Editing an antibody Fv against the sulfur relay protein TusB

The target was the sulfur relay protein TusB from Shewanella: MILHHFQTSLCSDNAFTAALPLIANEDYLLLSSDALYGLLNPTVQSKLVGYAVYVLAQDCEALGLTEKLSDYTALDYAGFVQLTLKSDKVITW

The starting Fv, with its heavy chain (HC) and light chain (LC) each numbered sequentially, was: VH: EVQLVESGGGLVKPGGSLKLSCAASGFKPKAPYESWVRQSPEKRLEWVATIQRANDKRYYPDSVKGRFTISRDNAKNTLYLQMSSLRSDDTAIYYCTRSTDSIFTFLYWGQGTILTVSS VL: DIVVTQSPKFMSTSAGDRVSITCKARQDVRVLLNWYQQKPGQSPKLLIYRASNRNTGVPDRFTGSGSGTDFTLTISSVQSEDVADYFCQQDRTNSYTFGAGTKLELK

Backbone model:
Amino acid sequence: MILHHFQTSLCSDNAFTAALPLIANEDYLLLSSDALYGLLNPTVQSKLVGYAVYVLAQDCEALGLTEKLSDYTALDYAGFVQLTLKSDKVITW
Amino acid sequence: EVQLVESGGGLVKPGGSLKLSCAASGFKPKAPYESWVRQSPEKRLEWVATIQRANDKRYYPDSVKGRFTISRDNAKNTLYLQMSSLRSDDTAIYYCTRSTDSIFTFLYWGQGTILTVSS
Amino acid sequence: DIVVTQSPKFMSTSAGDRVSITCKARQDVRVLLNWYQQKPGQSPKLLIYRASNRNTGVPDRFTGSGSGTDFTLTISSVQSEDVADYFCQQDRTNSYTFGAGTKLELK
Repeated sequence: MILHHFQTSLCSDNAFTAALPLIANEDYLLLSSDALYGLLNPTVQSKLVGYAVYVLAQDCEALGLTEKLSDYTALDYAGFVQLTLKSDKVITW
Repeated sequence: EVQLVESGGGLVKPGGSLKLSCAASGFKPKAPYESWVRQSPEKRLEWVATIQRANDKRYYPDSVKGRFTISRDNAKNTLYLQMSSLRSDDTAIYYCTRSTDSIFTFLYWGQGTILTVSS
Repeated sequence: DIVVTQSPKFMSTSAGDRVSITCKARQDVRVLLNWYQQKPGQSPKLLIYRASNRNTGVPDRFTGSGSGTDFTLTISSVQSEDVADYFCQQDRTNSYTFGAGTKLELK
């Protein structure tokens, strides 16, 4: 079980497209920073259906996205730590 | 103040079915994990179902897999456990539990509802 | 499933004593081990999460320690209200498992 951490734009970076085939059903996805804007894009939304997608609450708040992303499960820093501890390894894309 | 209240327990014959409910009040609507944990007459604790909110995935131990189904109604903030093909070793107190966004384990517990499976 | 084995099964002690309960996991669970207290007639309550973090309202006399496979719950000075069953539980995987429990009694 792997935690996939995205911090950069999902639309302008090939990392997201390259990562998708490598993400298993049981893996976790955590979006922070500029990656959060990608969740507003319907194409990105459709590609993420069925994955366990988490958003970092502090980054959502800092970017003014808390309400727009309220359908996603938000974690604080302690929750991020726990998600990391449950994972065998972390891949940052 | 937060509260979880289970209901729907009772006496059921082997092979029977029953649906448990857990009403949540005072909680934010979204917890990462919501679960059912049972306690046998011998006081053994056993986890029996979890729903992971992020992707709506459901997890079960082998002892109940295929017989129990966890579900939720977001509008009512209510968690359910549908049980079928009940056996005498399913006799237990059933607790509803809920996590937070920083404590993923069984943080909040209801008072429990009793299921007895007997001839 | 990751089996967790708890010892002792029973503990009879005097008020003011220091007691320890151990929990051993068959596989590495890092720090993802929790402790619960269940007083007679009550639901279980989370006591310690992630090996060593006290839940809100838990007295300082309760201390969790360990990592990997070996974990300890210590009560530094047992009080009468500490008479309870104690359970460890791992959440390293999404197939959670509990120890068999330890019953703490006062003499």

All structures and outcomes below are computational predictions, and none has been checked by experiment.

Binding to the target was first modelled for the LC R30->K variant, and the result was parity with the starting design, which remained the running best. In CDR-L1, arginine had hydrogen-bonded to the backbone of target L85, S87 and D88. Lysine missed D88 but kept the other bonds and lay against L85, suggesting that either long, basic side chain could serve.

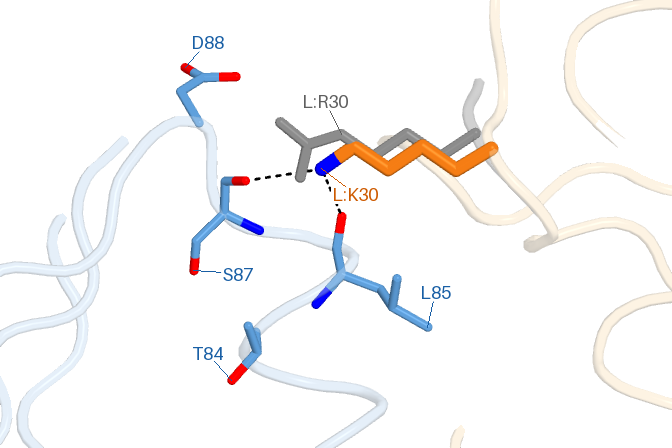
LC R30->K near target T84, L85, S87 and D88, with the old side chain in gray, the new one in orange and target residues in blue. In every panel, a dashed line is a polar contact in that particular model; the text counts only contacts that most of the models share.

LC D91->R, in CDR-L3, was a clear loser in predicted binding, far below the running best. Aspartate had hydrogen-bonded to target Q82 and, through its backbone, to K86. With arginine, the complex could not be modelled reliably. A long, positive side chain was plausibly a poor neighbor for the target lysine.

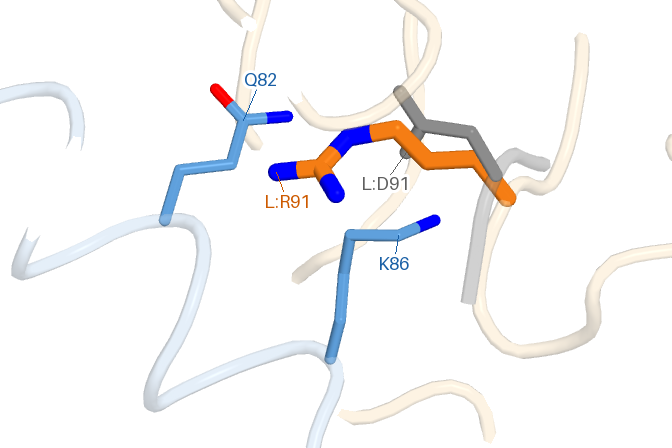
LC D91->R near target Q82 and K86, with the variant laid onto the earlier design's pose.

Relative to the running best, LC N94->G was predicted to bind worse. This CDR-L3 asparagine had formed a hydrogen bond with target K86, whereas glycine made no lasting contact. Losing a partner for the lysine was the likely cost, although glycine may also have loosened the loop.

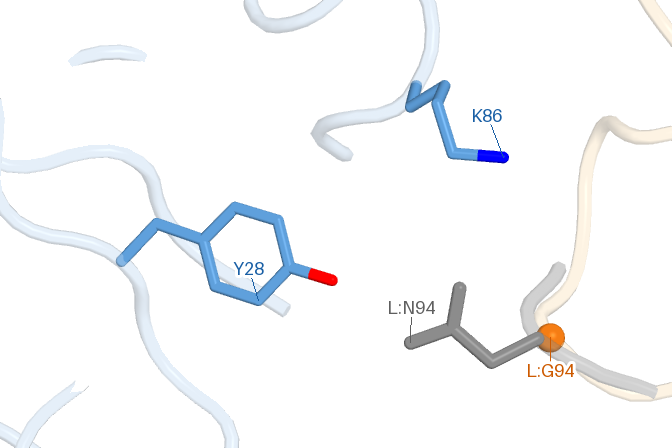
LC N94->G near target Y28 and K86.

For the HC D101->E variant, in CDR-H3, the computed result was a gain in binding, and it became the running best. Aspartate had only grazed target A74, L75, D76 and G79. Glutamate, one methylene longer, settled against L75 and D76 and formed main-chain hydrogen bonds with D76 and G79, while HC S102 gained a hydrogen bond to D76. The closer fit apparently outweighed the nearness of two negative charges, HC E101 and target D76.

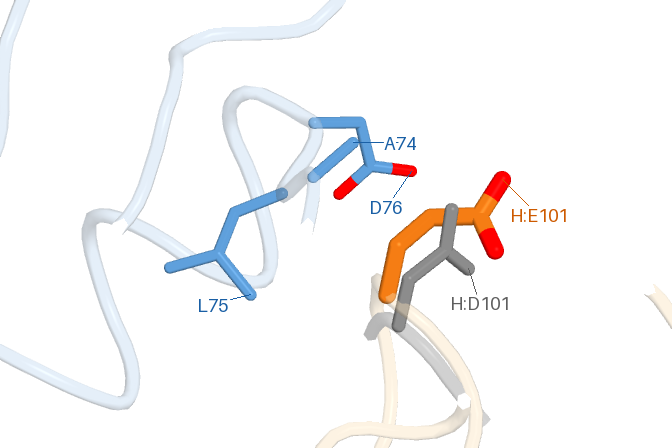
HC D101->E near target A74, L75 and D76.

HC F104->L, also in CDR-H3, came out a winner in predicted binding and joined HC E101 in the running best. Phenylalanine had covered target L75 and the helical residues G79, Q82 and L83. Leucine gave up L83 but added a hydrogen bond from its backbone to Q82. HC P32 now reached L75, and HC E101 shifted toward A74 and away from the charge of D76, although LC R50 lost its hydrogen bond to Q82. A smaller hydrophobic group may have let the loops seat more comfortably.

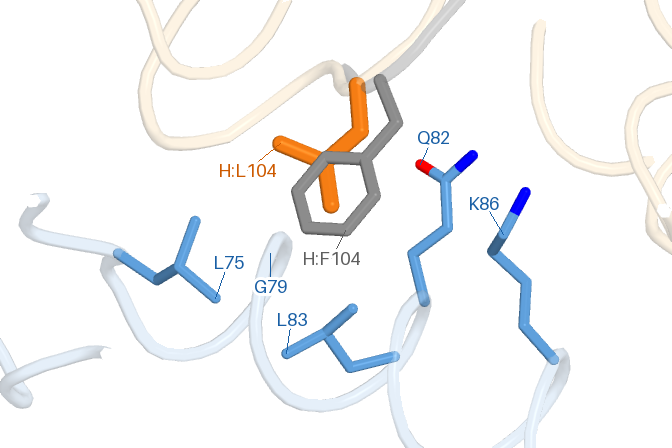
HC F104->L near target L75, G79, Q82, L83 and K86.

Compared with that design, HC S102->F was expected to bind less well. The CDR-H3 serine had hydrogen-bonded to target D76. Phenylalanine merely rested against that residue, and HC E101 lost its contact with A74. The ring probably deprived the aspartate of a useful polar partner.

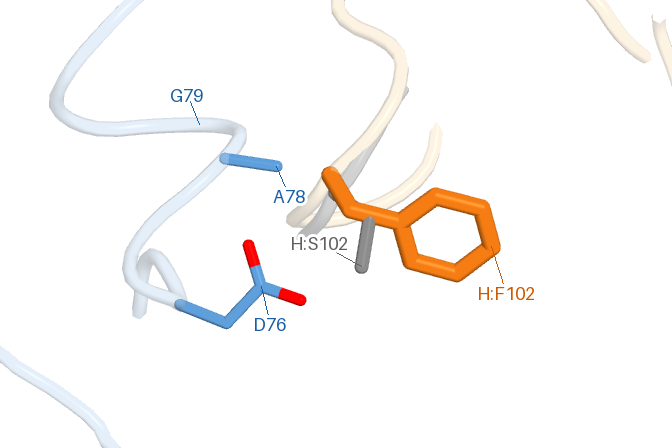
HC S102->F near target D76, A78 and G79.

Modelling the HC L104->N variant gave a loss in binding relative to the running best. Asparagine retained the contact and backbone hydrogen bond with target Q82 but let go of L75 and G79. New hydrogen bonds, from HC Q52 to target Y28 and from the HC A54 backbone to target T73, did not compensate. Since asparagine is close to leucine in size, the site appeared to need hydrophobic character.

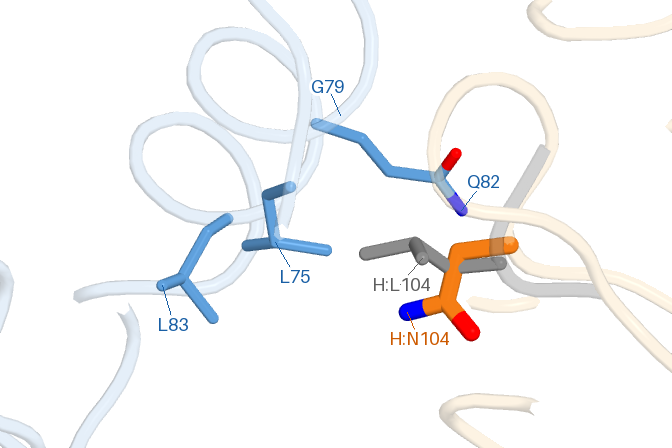
HC L104->N near target L75, G79, Q82 and L83.

HC R53->H, in CDR-H2, was neutral for predicted binding and was not retained. Both side chains only skimmed target T73, and a hydrogen bond gained between HC Q52 and target Y28 brought no evident benefit. The position seemed to contribute little.

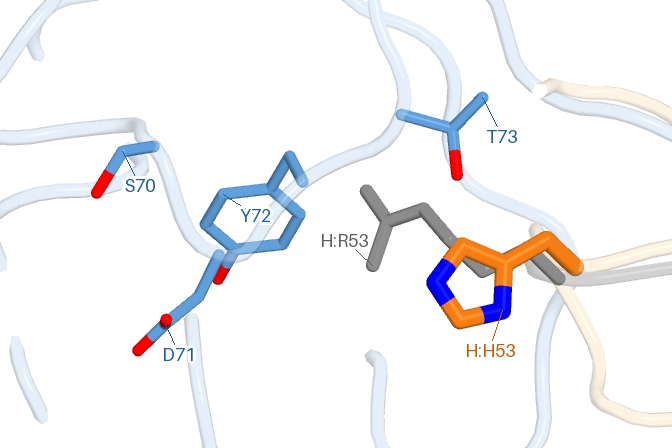
HC R53->H near target S70, D71, Y72 and T73.

Against the running best, LC D91->E was predicted to bind more weakly. Glutamate preserved the charge but lost the hydrogen bonds to target Q82 and K86, leaving only a faint contact with K86. The penalty was smaller than with arginine, which suggested that charge mattered but side-chain length did too.

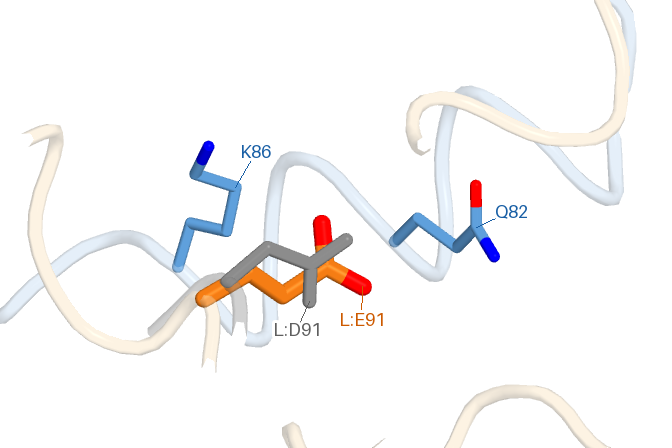
LC D91->E near target Q82 and K86.

When binding was computed for the HC E101->Y variant, the result was a loss. Glutamate had lain along target A74 and L75, with a main-chain hydrogen bond to D76. The Fv now adopted a different pose, in which tyrosine lay against target D71 and Y72 and made a main-chain bond to V53. The bulky ring may not have fitted the original site.

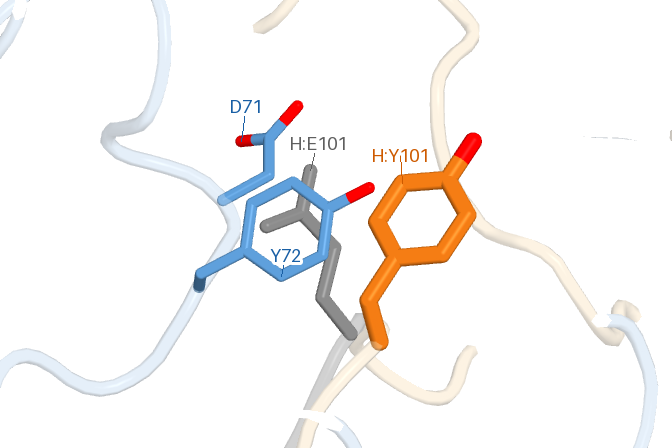
HC E101->Y near target D71 and Y72, with the old binder laid onto the new pose.

HC L104->W ranked as a loser in predicted binding. Tryptophan reached target Y54 and L83 as well as L75, G79 and Q82, and HC Y33 gained a hydrogen bond to target Y28. However, the backbone bond to Q82 disappeared, HC P32 left L75, and HC E101 again approached the like charge of D76. As with phenylalanine, broader coverage seemed to come at the expense of neighboring contacts.

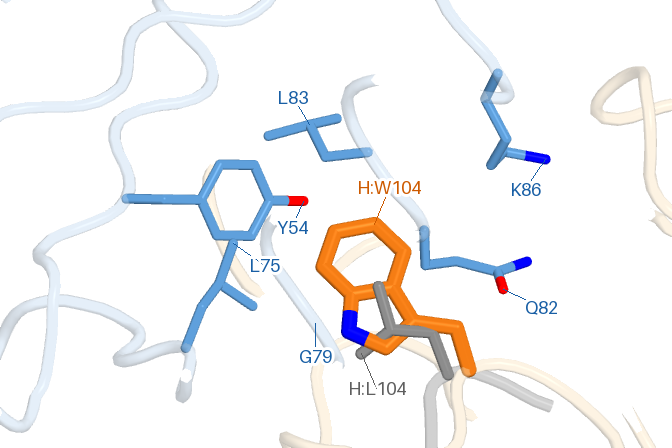
HC L104->W near target Y54, L75, G79, Q82, L83 and K86.

Relative to the running best, HC A54->D was expected to bind far worse. The CDR-H2 alanine had nestled against target A52 and the strand residue Y54. Aspartate held no stable contact, and HC E101 sat unfavorably close to target D76. A carboxylate is costly to strip of water, which probably made it unsuitable for this small nonpolar patch.

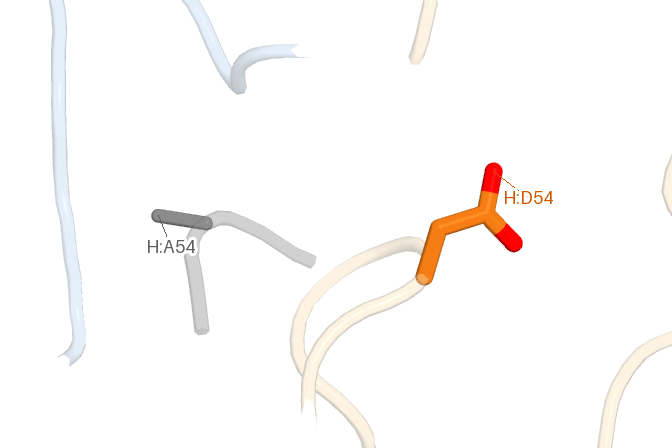
HC A54->D, with the old binder laid onto the new pose and no target residue near enough to draw.

For the HC T105->A variant, in CDR-H3, predicted binding was on a par with the running best, which stood unchanged. Threonine had made no persistent contact, and alanine just brushed target Q82. HC K30 gained contact with target D71, while HC L104 left L75, and hydrogen bonds were lost from HC Q52 to target Y54 and from HC K57 to the target N25 backbone. The contacts did not explain why these losses cost so little.

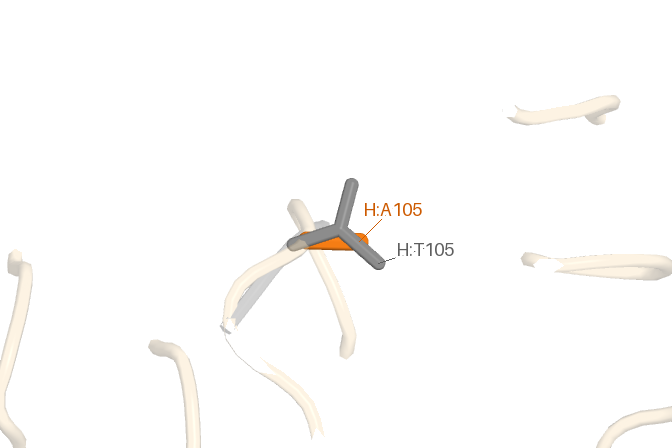
HC T105->A, with no target residue near enough to draw.

HC S102->T counted as neutral in modelled binding, so serine stayed. Threonine kept the hydrogen bond to target D76 and also leaned against that residue. HC K30 gained contact with target D71 and HC Q52 bonded to Y28, while HC E101 lost A74. Together with the phenylalanine variant, this pointed to a small hydroxyl-bearing side chain as the useful feature.

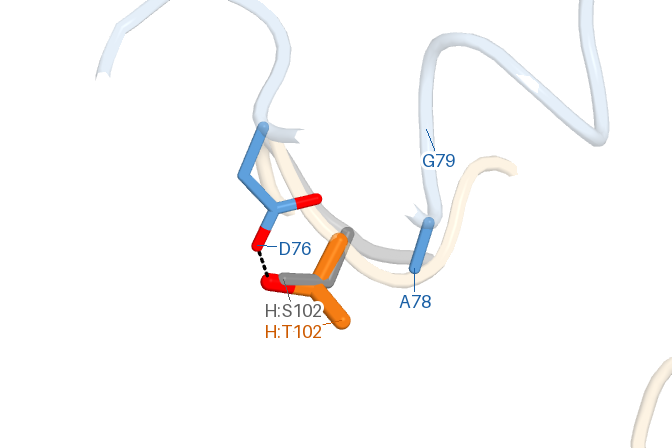
HC S102->T near target D76, A78 and G79.

Compared with the running best, HC N55->G was predicted to bind better, and it was carried forward alongside HC E101 and L104. In CDR-H2, asparagine had rested on target A52, whereas glycine made only glancing contact with G50, Y51 and A52. HC K57, however, gained hydrogen bonds to target N25 and the backbone of G50, while HC Q52 lost its bond to Y54. Glycine may have given the loop the room or flexibility to place that lysine better.

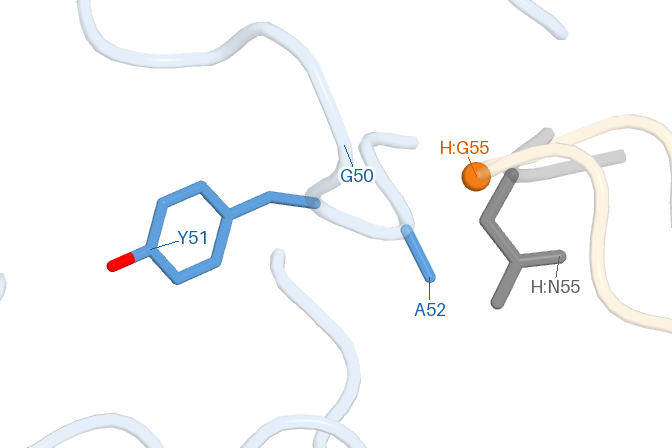
HC N55->G near target G50, Y51 and A52.

Binding computed for the LC D91->Q variant showed a large loss relative to the new running best. Aspartate by now touched target Q82 and K86 only lightly, yet with glutamine the pose changed and the position had no consistent contact. Such light contacts could not explain so large an effect. A short, negative side chain may have complemented K86 at a distance or helped to shape CDR-L3.

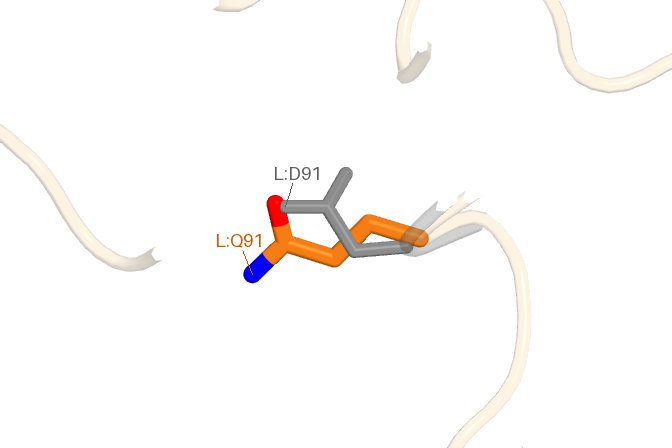
LC D91->Q, with the old binder laid onto the new pose and no target residue near enough to draw.

HC E101->R was a loser in predicted binding. Glutamate's contacts with target A74, L75 and D76 gave way to a different pose, in which arginine lay against D71 and Y72, hydrogen-bonded to the Q45 backbone, and made main-chain bonds with V53 and D71. A positive charge might have seemed a natural match for D76, but the results with aspartate, tyrosine and arginine together suggested that fit mattered more than charge.

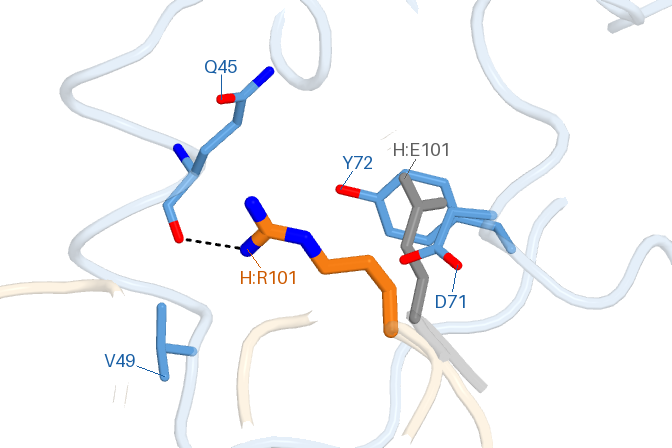
HC E101->R near target Q45, V49, D71 and Y72, with the old binder laid onto the new pose.

Relative to the running best, LC R30->K, revisited in this background, was expected to bind about the same, and arginine was kept. Both residues hydrogen-bonded to the backbone of target L85 and S87, and lysine again lay against L85. Either donor appeared adequate.

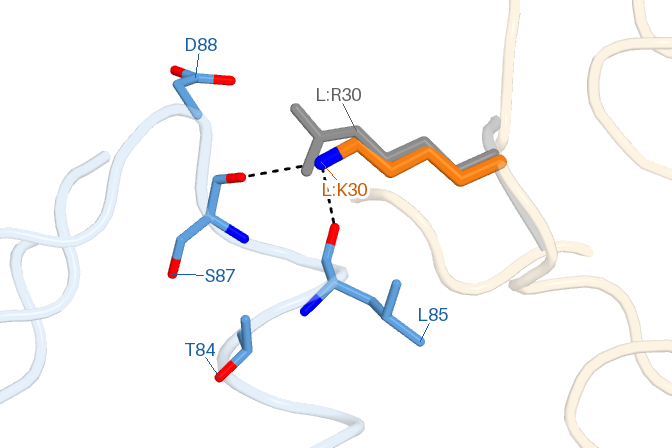
LC R30->K near target T84, L85, S87 and D88.

The best design overall carried HC N55->G/D101->E/F104->L and an unchanged LC. It was predicted to bind far better than the starting design, with a confidently modelled interface.

Its sequence was: VH: EVQLVESGGGLVKPGGSLKLSCAASGFKPKAPYESWVRQSPEKRLEWVATIQRAGDKRYYPDSVKGRFTISRDNAKNTLYLQMSSLRSDDTAIYYCTRSTESILTFLYWGQGTILTVSS VL: DIVVTQSPKFMSTSAGDRVSITCKARQDVRVLLNWYQQKPGQSPKLLIYRASNRNTGVPDRFTGSGSGTDFTLTISSVQSEDVADYFCQQDRTNSYTFGAGTKLELK

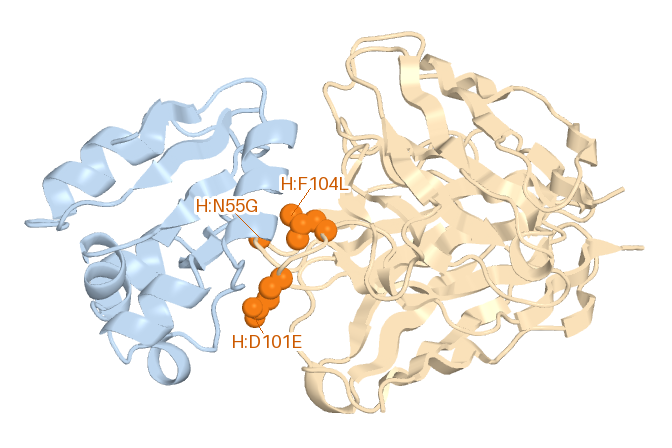
The whole final complex, with the target in pale blue, the binder in pale orange and the side chains that differ from the start as orange spheres.

Against TusB, the predictions favored an HC that fitted closely along target A74 to Q82. This meant glutamate at HC 101 beside A74 and L75, serine or threonine at HC 102 to bond with D76, and a medium-sized hydrophobic leucine at HC 104 over L75, G79 and Q82. In CDR-H2, they favored a small nonpolar alanine at HC 54 against target A52 and Y54, and glycine at HC 55, with HC K57 reaching target N25 and G50. Around target L85 to D88, they favored aspartate at LC 91, the hydrogen-bonding asparagine at LC 94, and arginine or lysine at LC 30. LC L32 against target L85 and K86, and the salt bridges from LC R92 to target D88 and HC K30 to target D71, also featured in the final interface but were never varied.

The predictions disfavored aromatic rings at HC 101, 102 and 104, arginine at HC 101, a polar amide at HC 104 and glycine at LC 94. The heaviest predicted penalties came from placing an acid at HC 54 or removing the negative charge at LC 91.